# Tuning a nanobody against a Streptomyces nitroreductase/quinone reductase family protein

Target sequence: MLLTYTGRKSGRRITIPVGYFDWEPGTVLASTFAHSTWIPNLRTGPTGRLRIRGRDYEAVPTVIEDHTAITELLGVFADRKSPREAKMVGLPGDRKPTPEELHEAGAPRRFVLFQLQT

Starting nanobody, numbered sequentially along the chain: QVQLVESGGGLVQAGGSLRLSCAASGNLNSPSLWGWYRQTPGSQRELVATIFIAFSSPAGNTNYVDSVKGRFTISGDNAKNTVYLQMSSLKPEDTAVYYCNLQLFPRGPGERRSYWGQGTQVTVSS

Co-folded model of the target and the binder:
Amino acid sequence: MLLTYTGRKSGRRITIPVGYFDWEPGTVLASTFAHSTWIPNLRTGPTGRLRIRGRDYEAVPTVIEDHTAITELLGVFADRKSPREAKMVGLPGDRKPTPEELHEAGAPRRFVLFQLQT
Amino acid sequence: QVQLVESGGGLVQAGGSLRLSCAASGNLNSPSLWGWYRQTPGSQRELVATIFIAFSSPAGNTNYVDSVKGRFTISGDNAKNTVYLQMSSLKPEDTAVYYCNLQLFPRGPGERRSYWGQGTQVTVSS
């Protein structure tokens, strides 16, 4: 998907490609690394704009950076998603991850839940 | 299952404050995404604020739409299964029915994942 956000320092609109997963109707989950430069801009910035499969959405981001929350979310992710999708977030694709594997996969990562407005 | 009960709505003068509450009945044994929405007659329901609460991390992760940023604060009380919307510097444009939404992230299929309250009226007089 393409994410458009406002830079904290410049005030300019910035568009980047971001990896995402469909999560619930009207909600998408984005996964990135903890050092991603766009994450700080979403914590305090305005509503983001997303382009998903050729459609544009206004979207309210909820940044998830607490390690315990990330580990819990990855547990749900592993139960719902395909082996290929699990590998994309650093989980085993061929079996259920252990609690330790969930913890380790989550450590370098941040997640954003985007609530799409239609 | 889960039921949501909103409270704290009412009539207030412009510049005033209200605190909305949304209490969930039952056990929330998963991460949850809570949202406050509002709706005026003839319009679609608009998202206002969100909070993501983990079972073991009750402080939450929040965000707001631009029109309420700096005036509204969403917070959670995990021990009470309740979220709040503190509304300050209210404007006539904030007049709406406010709805609470809860998205649960259960691991198993077949569990209900989204719940809405009945709504609470907020009226801001000029």

The structures and outcomes described here all come from computational predictions, not measurements.

## 1. F52S

Does F52S improve the nanobody's affinity for the target?

Result: No, predicted affinity drops sharply.

The binder's F52, in CDR2, rests against the target's I64, A69 and L113. With serine there, the model finds no reliable way to dock the nanobody. A small polar side chain probably cannot cover this hydrophobic patch. The starting design remains the incumbent, our best design so far.

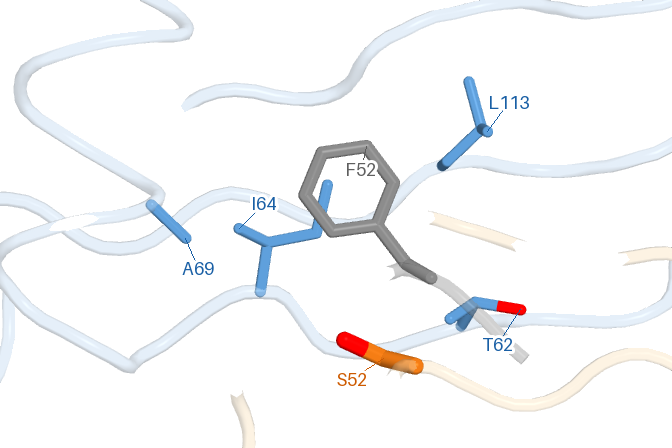
F52S near target I64, A69 and L113, with the old side chain gray, the new one orange and target residues blue. Each close-up shows one of several predicted models, with close polar atoms joined by dashes; the discussion ignores those that don't recur across predictions.

## 2. F105Y

Where does F105Y stand relative to the incumbent?

Result: Ahead of it in predicted binding.

In CDR3, F105 packs against the target's W23 and V76. Tyrosine keeps those contacts and also reaches target E24. It preserves the aromatic ring while adding a hydroxyl, which plausibly suits a site where hydrophobic and polar groups meet. F105Y joins the incumbent.

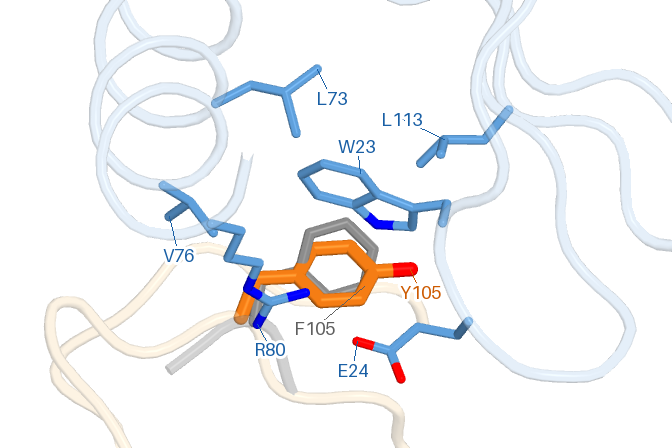
F105Y with target W23, E24 and V76.

## 3. R113S

Does R113S hurt or help binding?

Result: It hurts, according to the prediction.

The binder's R113, in CDR3, forms a salt bridge with target E24 and lies against the like-charged target R80. Serine removes that possible repulsion but swaps the salt bridge for a hydrogen bond. Other contacts shift too: binder Y105 trades target E24 for R80, and binder R107 loses a hydrogen bond to target G75. The charge pairing seems worth its awkward neighbor, and R113 stays.

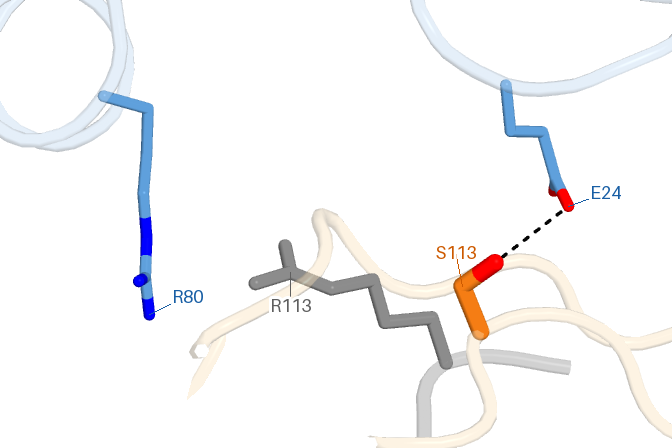
R113S with target E24 and R80.

## 4. P31K

Would P31K make the binder better?

Result: Probably not; it looks much worse in the model.

P31, in CDR1, sits against E72 and V76 on a target helix. Lysine might in principle pair with that glutamate, but no convincing complex emerges. Its long, charged side chain may be hard to fit into a spot that holds a compact, nonpolar one. The incumbent keeps P31.

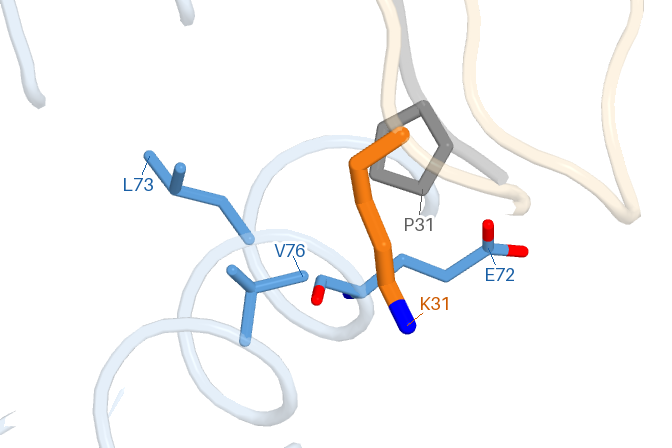
P31K with target E72, L73 and V76.

## 5. T50Y

Does T50Y make the complex less stable?

Result: Yes, the association is predicted to be far less stable.

T50, in CDR2, only grazes the target's V60, T62 and Q115. Light contact need not mean spare room: with tyrosine, the binding mode becomes uncertain. The likeliest reading is that the ring is too bulky to sit against these target strands. T50 stays.

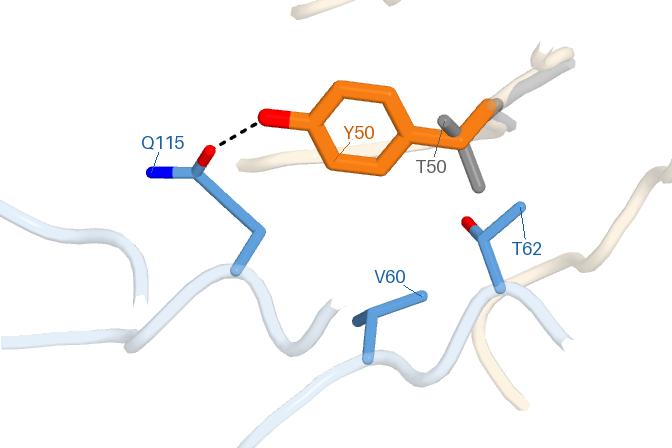
T50Y with target V60, T62 and Q115.

## 6. P31V

Does affinity improve with P31V?

Result: No, predicted affinity holds steady.

Valine keeps proline's contact with target E72 but loses the one with V76, while binder R112 picks up a salt bridge to target E24. Set beside the lysine result, this suggests that position 31 needs something compact and nonpolar, though not necessarily proline. With no clear gain, the incumbent is unchanged.

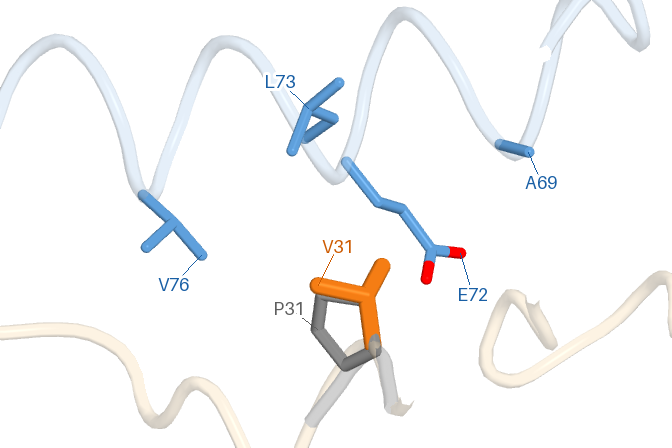
P31V with target E72, L73 and V76.

## 7. S56I

How does the S56I variant compare with the incumbent?

Result: The two are level in predicted binding.

S56, in CDR2, hydrogen-bonds to target E72 through both backbone and side chain. Isoleucine keeps the backbone bond and replaces the other with packing on target T68 and E72. Nearby, binder F52 and A54 lose contact with target A69 and T68, respectively, while binder L47 gains contact with target Q117. Gains and losses appear to cancel, so S56I is not kept.

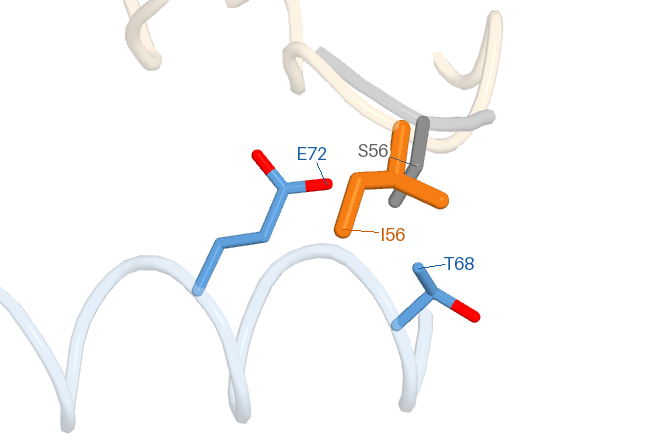
S56I with target T68 and E72.

## 8. Q103S

Does Q103S help or hurt?

Result: Neither, as far as the model can tell.

Q103, in CDR3, just brushes the target's E24, T27 and Q115, and serine brushes only E24. Binder Y105 gains a hydrogen bond and R112 a salt bridge, both to target E24, while binder L33 slips off target Q115. The glutamine probably contributes little that its neighbors cannot make up. The incumbent stands.

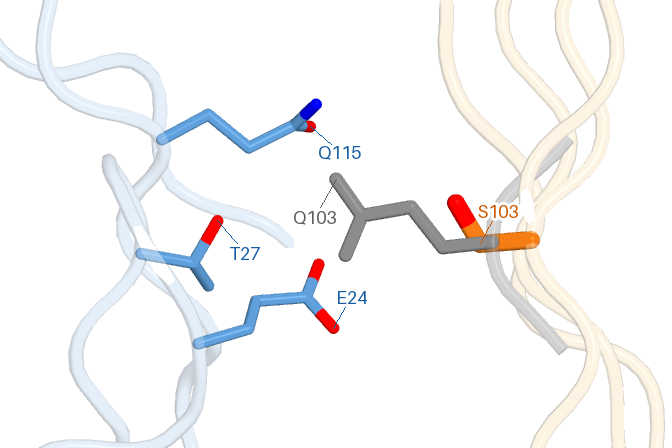
Q103S with target E24, T27 and Q115.

## 9. F52N

Would F52N make for a better binder?

Result: Probably not; the prediction is far worse.

Asparagine is larger than serine, but it too leaves the nanobody without a dependable docking position. Its polar amide is presumably a poor substitute for a phenyl ring against the target's I64, A69 and L113. F52 stays.

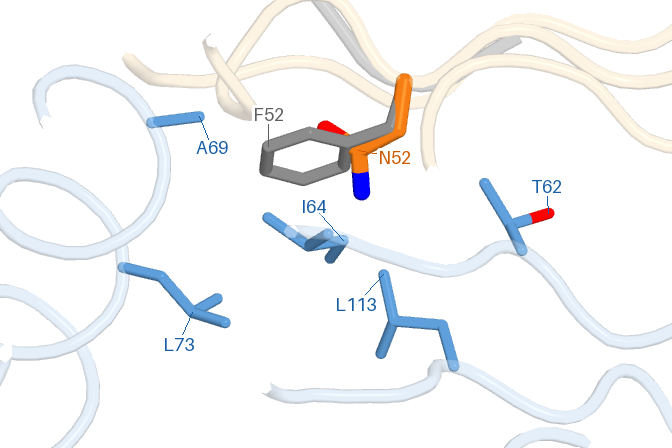
F52N laid onto the earlier design's pose, with target I64, A69, L73 and L113.

## 10. F55V

Does F55V weaken the association?

Result: No, the modelled complex becomes more stable.

F55, in CDR2, holds target E72 through a backbone hydrogen bond, and its ring makes no notable contact. Valine keeps the bond and also packs against E72. A short, branched side chain seems to fit this part of the helix more closely than a large ring. F55V is carried forward alongside F105Y.

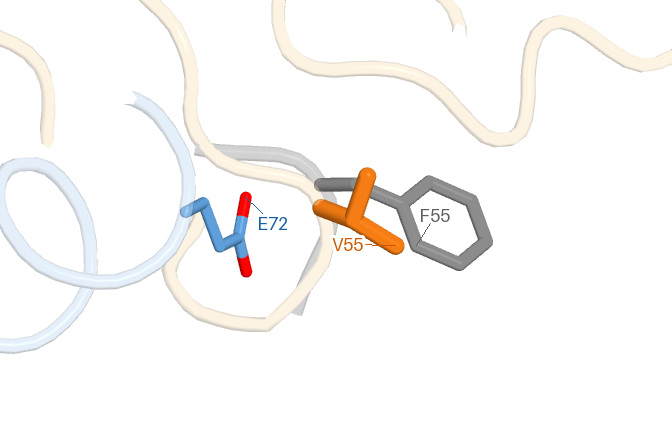
F55V with target E72.

## 11. F52A

Does F52A raise affinity?

Result: No, computed affinity falls steeply.

In the current incumbent, F52 touches target L73 as well as I64, A69 and L113. Alanine is nonpolar, yet it also yields no trustworthy complex. Polarity alone therefore seems unable to explain the serine and asparagine results: the patch probably needs hydrophobic bulk. F52 is retained.

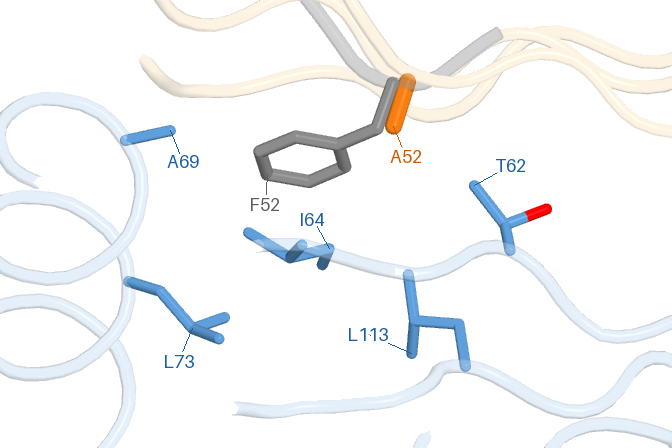
F52A with target I64, A69, L73 and L113.

## 12. L33S

Where does L33S land against the incumbent?

Result: Far behind in predicted binding.

L33, in CDR1, packs against the target's T62, L113 and Q115, sharing L113 with the binder's F52. Serine makes no consistent contact with the target. Removing the leucine likely opens a gap in the same hydrophobic cluster, so L33 stays.

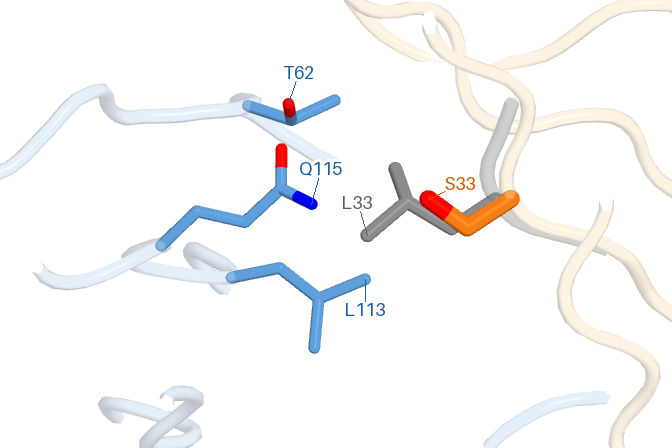
L33S with target T62, L113 and Q115.

## 13. R107K

Is R107K a help or a hindrance?

Result: Neither; predicted binding is about the same.

R107, in CDR3, packs along the target's G75, V76 and D79, hydrogen-bonds to the G75 backbone and forms a salt bridge with D79. It also sits near the like-charged target K96. Lysine keeps only the packing on G75 and D79. Escaping K96 may offset the losses, but the contacts do not fully explain the tie. The incumbent keeps R107.

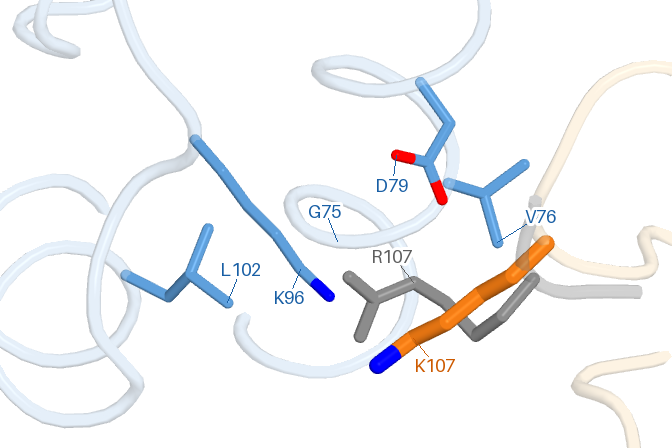
R107K with target G75, V76, D79 and K96.

## 14. S57V

Would S57V improve the binder?

Result: Probably, yes; the model favors it.

S57, in CDR2, touches target T68. Valine packs against both T68 and the target's D66, plausibly because its methyl groups cover more surface. The wider interface adjusts as well. Binder Q44 and L47 gain hydrogen bonds to target T118 and Q117, binder T50 switches its bond from target T62 to Q115, and binder Y37 loses its bond to Q115. The benefit may therefore not be entirely local. S57V enters the incumbent.

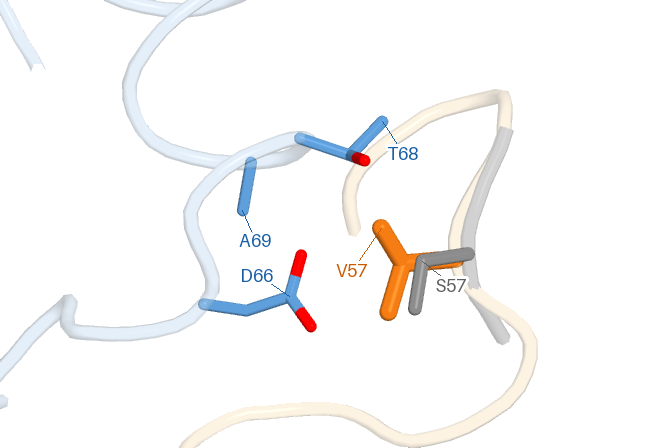
S57V with target D66, T68 and A69.

## 15. S56N

Is the association less stable with S56N?

Result: No, it is predicted to become more stable.

Like serine, asparagine hydrogen-bonds to target E72 through both backbone and side chain. The only contact gained is next door, where binder V55 packs on E72, as it did when first introduced. The amide may offer better geometry for the glutamate, though such similar contacts leave the reason open. S56N is carried forward.

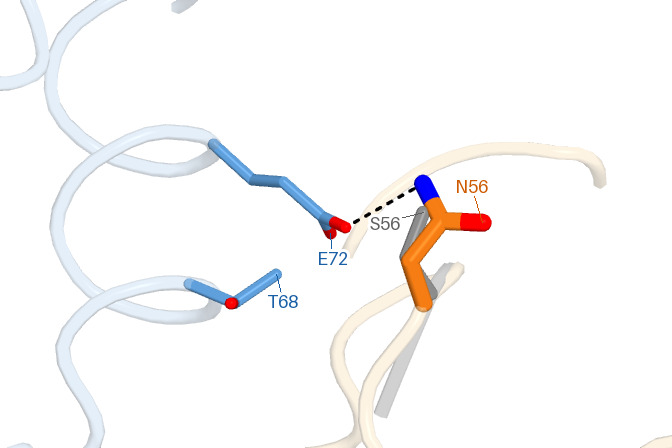
S56N with target T68 and E72.

## 16. Y105F

Does the reversion Y105F improve affinity?

Result: No, predicted affinity drops.

In this incumbent, Y105 hydrogen-bonds to target W23 and packs on W23, E24 and V76. Phenylalanine keeps the packing but cannot make the bond, and binder Q103 loses contact with target E24. Together with step 2, this points to the hydroxyl as useful. Y105 stays.

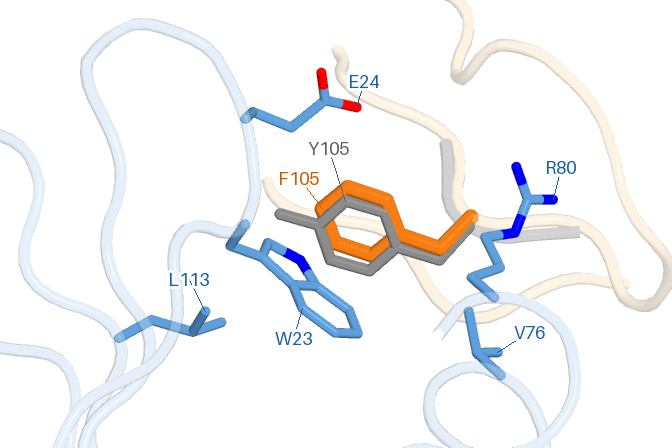
Y105F with target W23, E24 and V76.

## 17. Y105D

Where does Y105D stand relative to the incumbent?

Result: Far behind it in the prediction.

Aspartate removes the ring that lies against target W23 and V76, and brings a negative charge near target E24. The model can no longer place the nanobody with confidence. Lost packing and charge repulsion could both contribute, and this mutation cannot separate them. Y105 is kept.

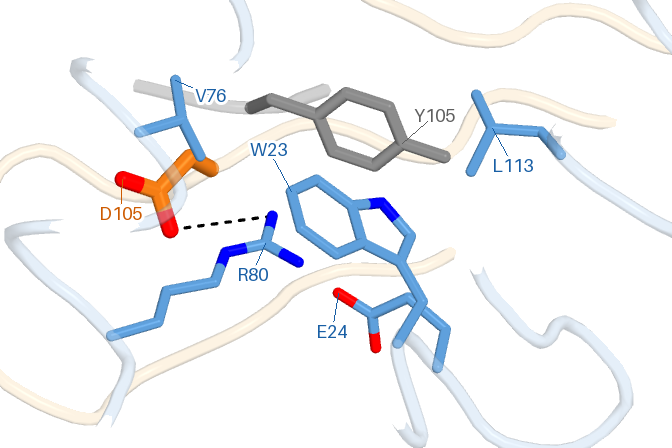
Y105D with target W23, E24 and V76.

## The final design

The best design carries F55V/S56N/S57V/F105Y. It is predicted to bind far better than the starting nanobody, with a confidently modelled interface.

Final sequence: QVQLVESGGGLVQAGGSLRLSCAASGNLNSPSLWGWYRQTPGSQRELVATIFIAVNVPAGNTNYVDSVKGRFTISGDNAKNTVYLQMSSLKPEDTAVYYCNLQLYPRGPGERRSYWGQGTQVTVSS

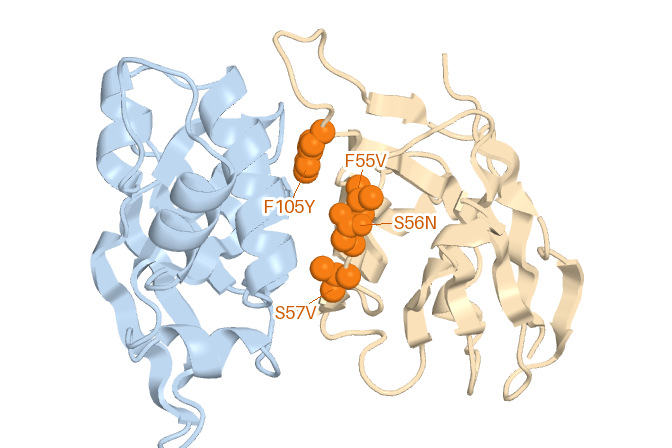
The whole final complex, with the target pale blue, the binder pale orange and the side chains that differ from the start shown as orange spheres.

## What this target wants

The predictions favor hydrophobic bulk against the target's I64 and L113, supplied by the binder's F52 and L33. At binder position 105, they favor an aromatic ring against target W23 and V76, preferably tyrosine with its hydrogen bond to W23.

Along the target's stretch from D66 to E72, the model prefers valines at binder positions 55 and 57, with an asparagine between them that hydrogen-bonds to E72. Binder R113, which can pair with target E24, is favored over serine. There is more latitude elsewhere in the binder: position 31 tolerates valine, 103 serine and 107 lysine.

The changes predicted to cost most, and so the ones to avoid, are small or polar replacements for the binder's F52, serine at 33, a bulky ring at 50, lysine at 31 and aspartate at 105.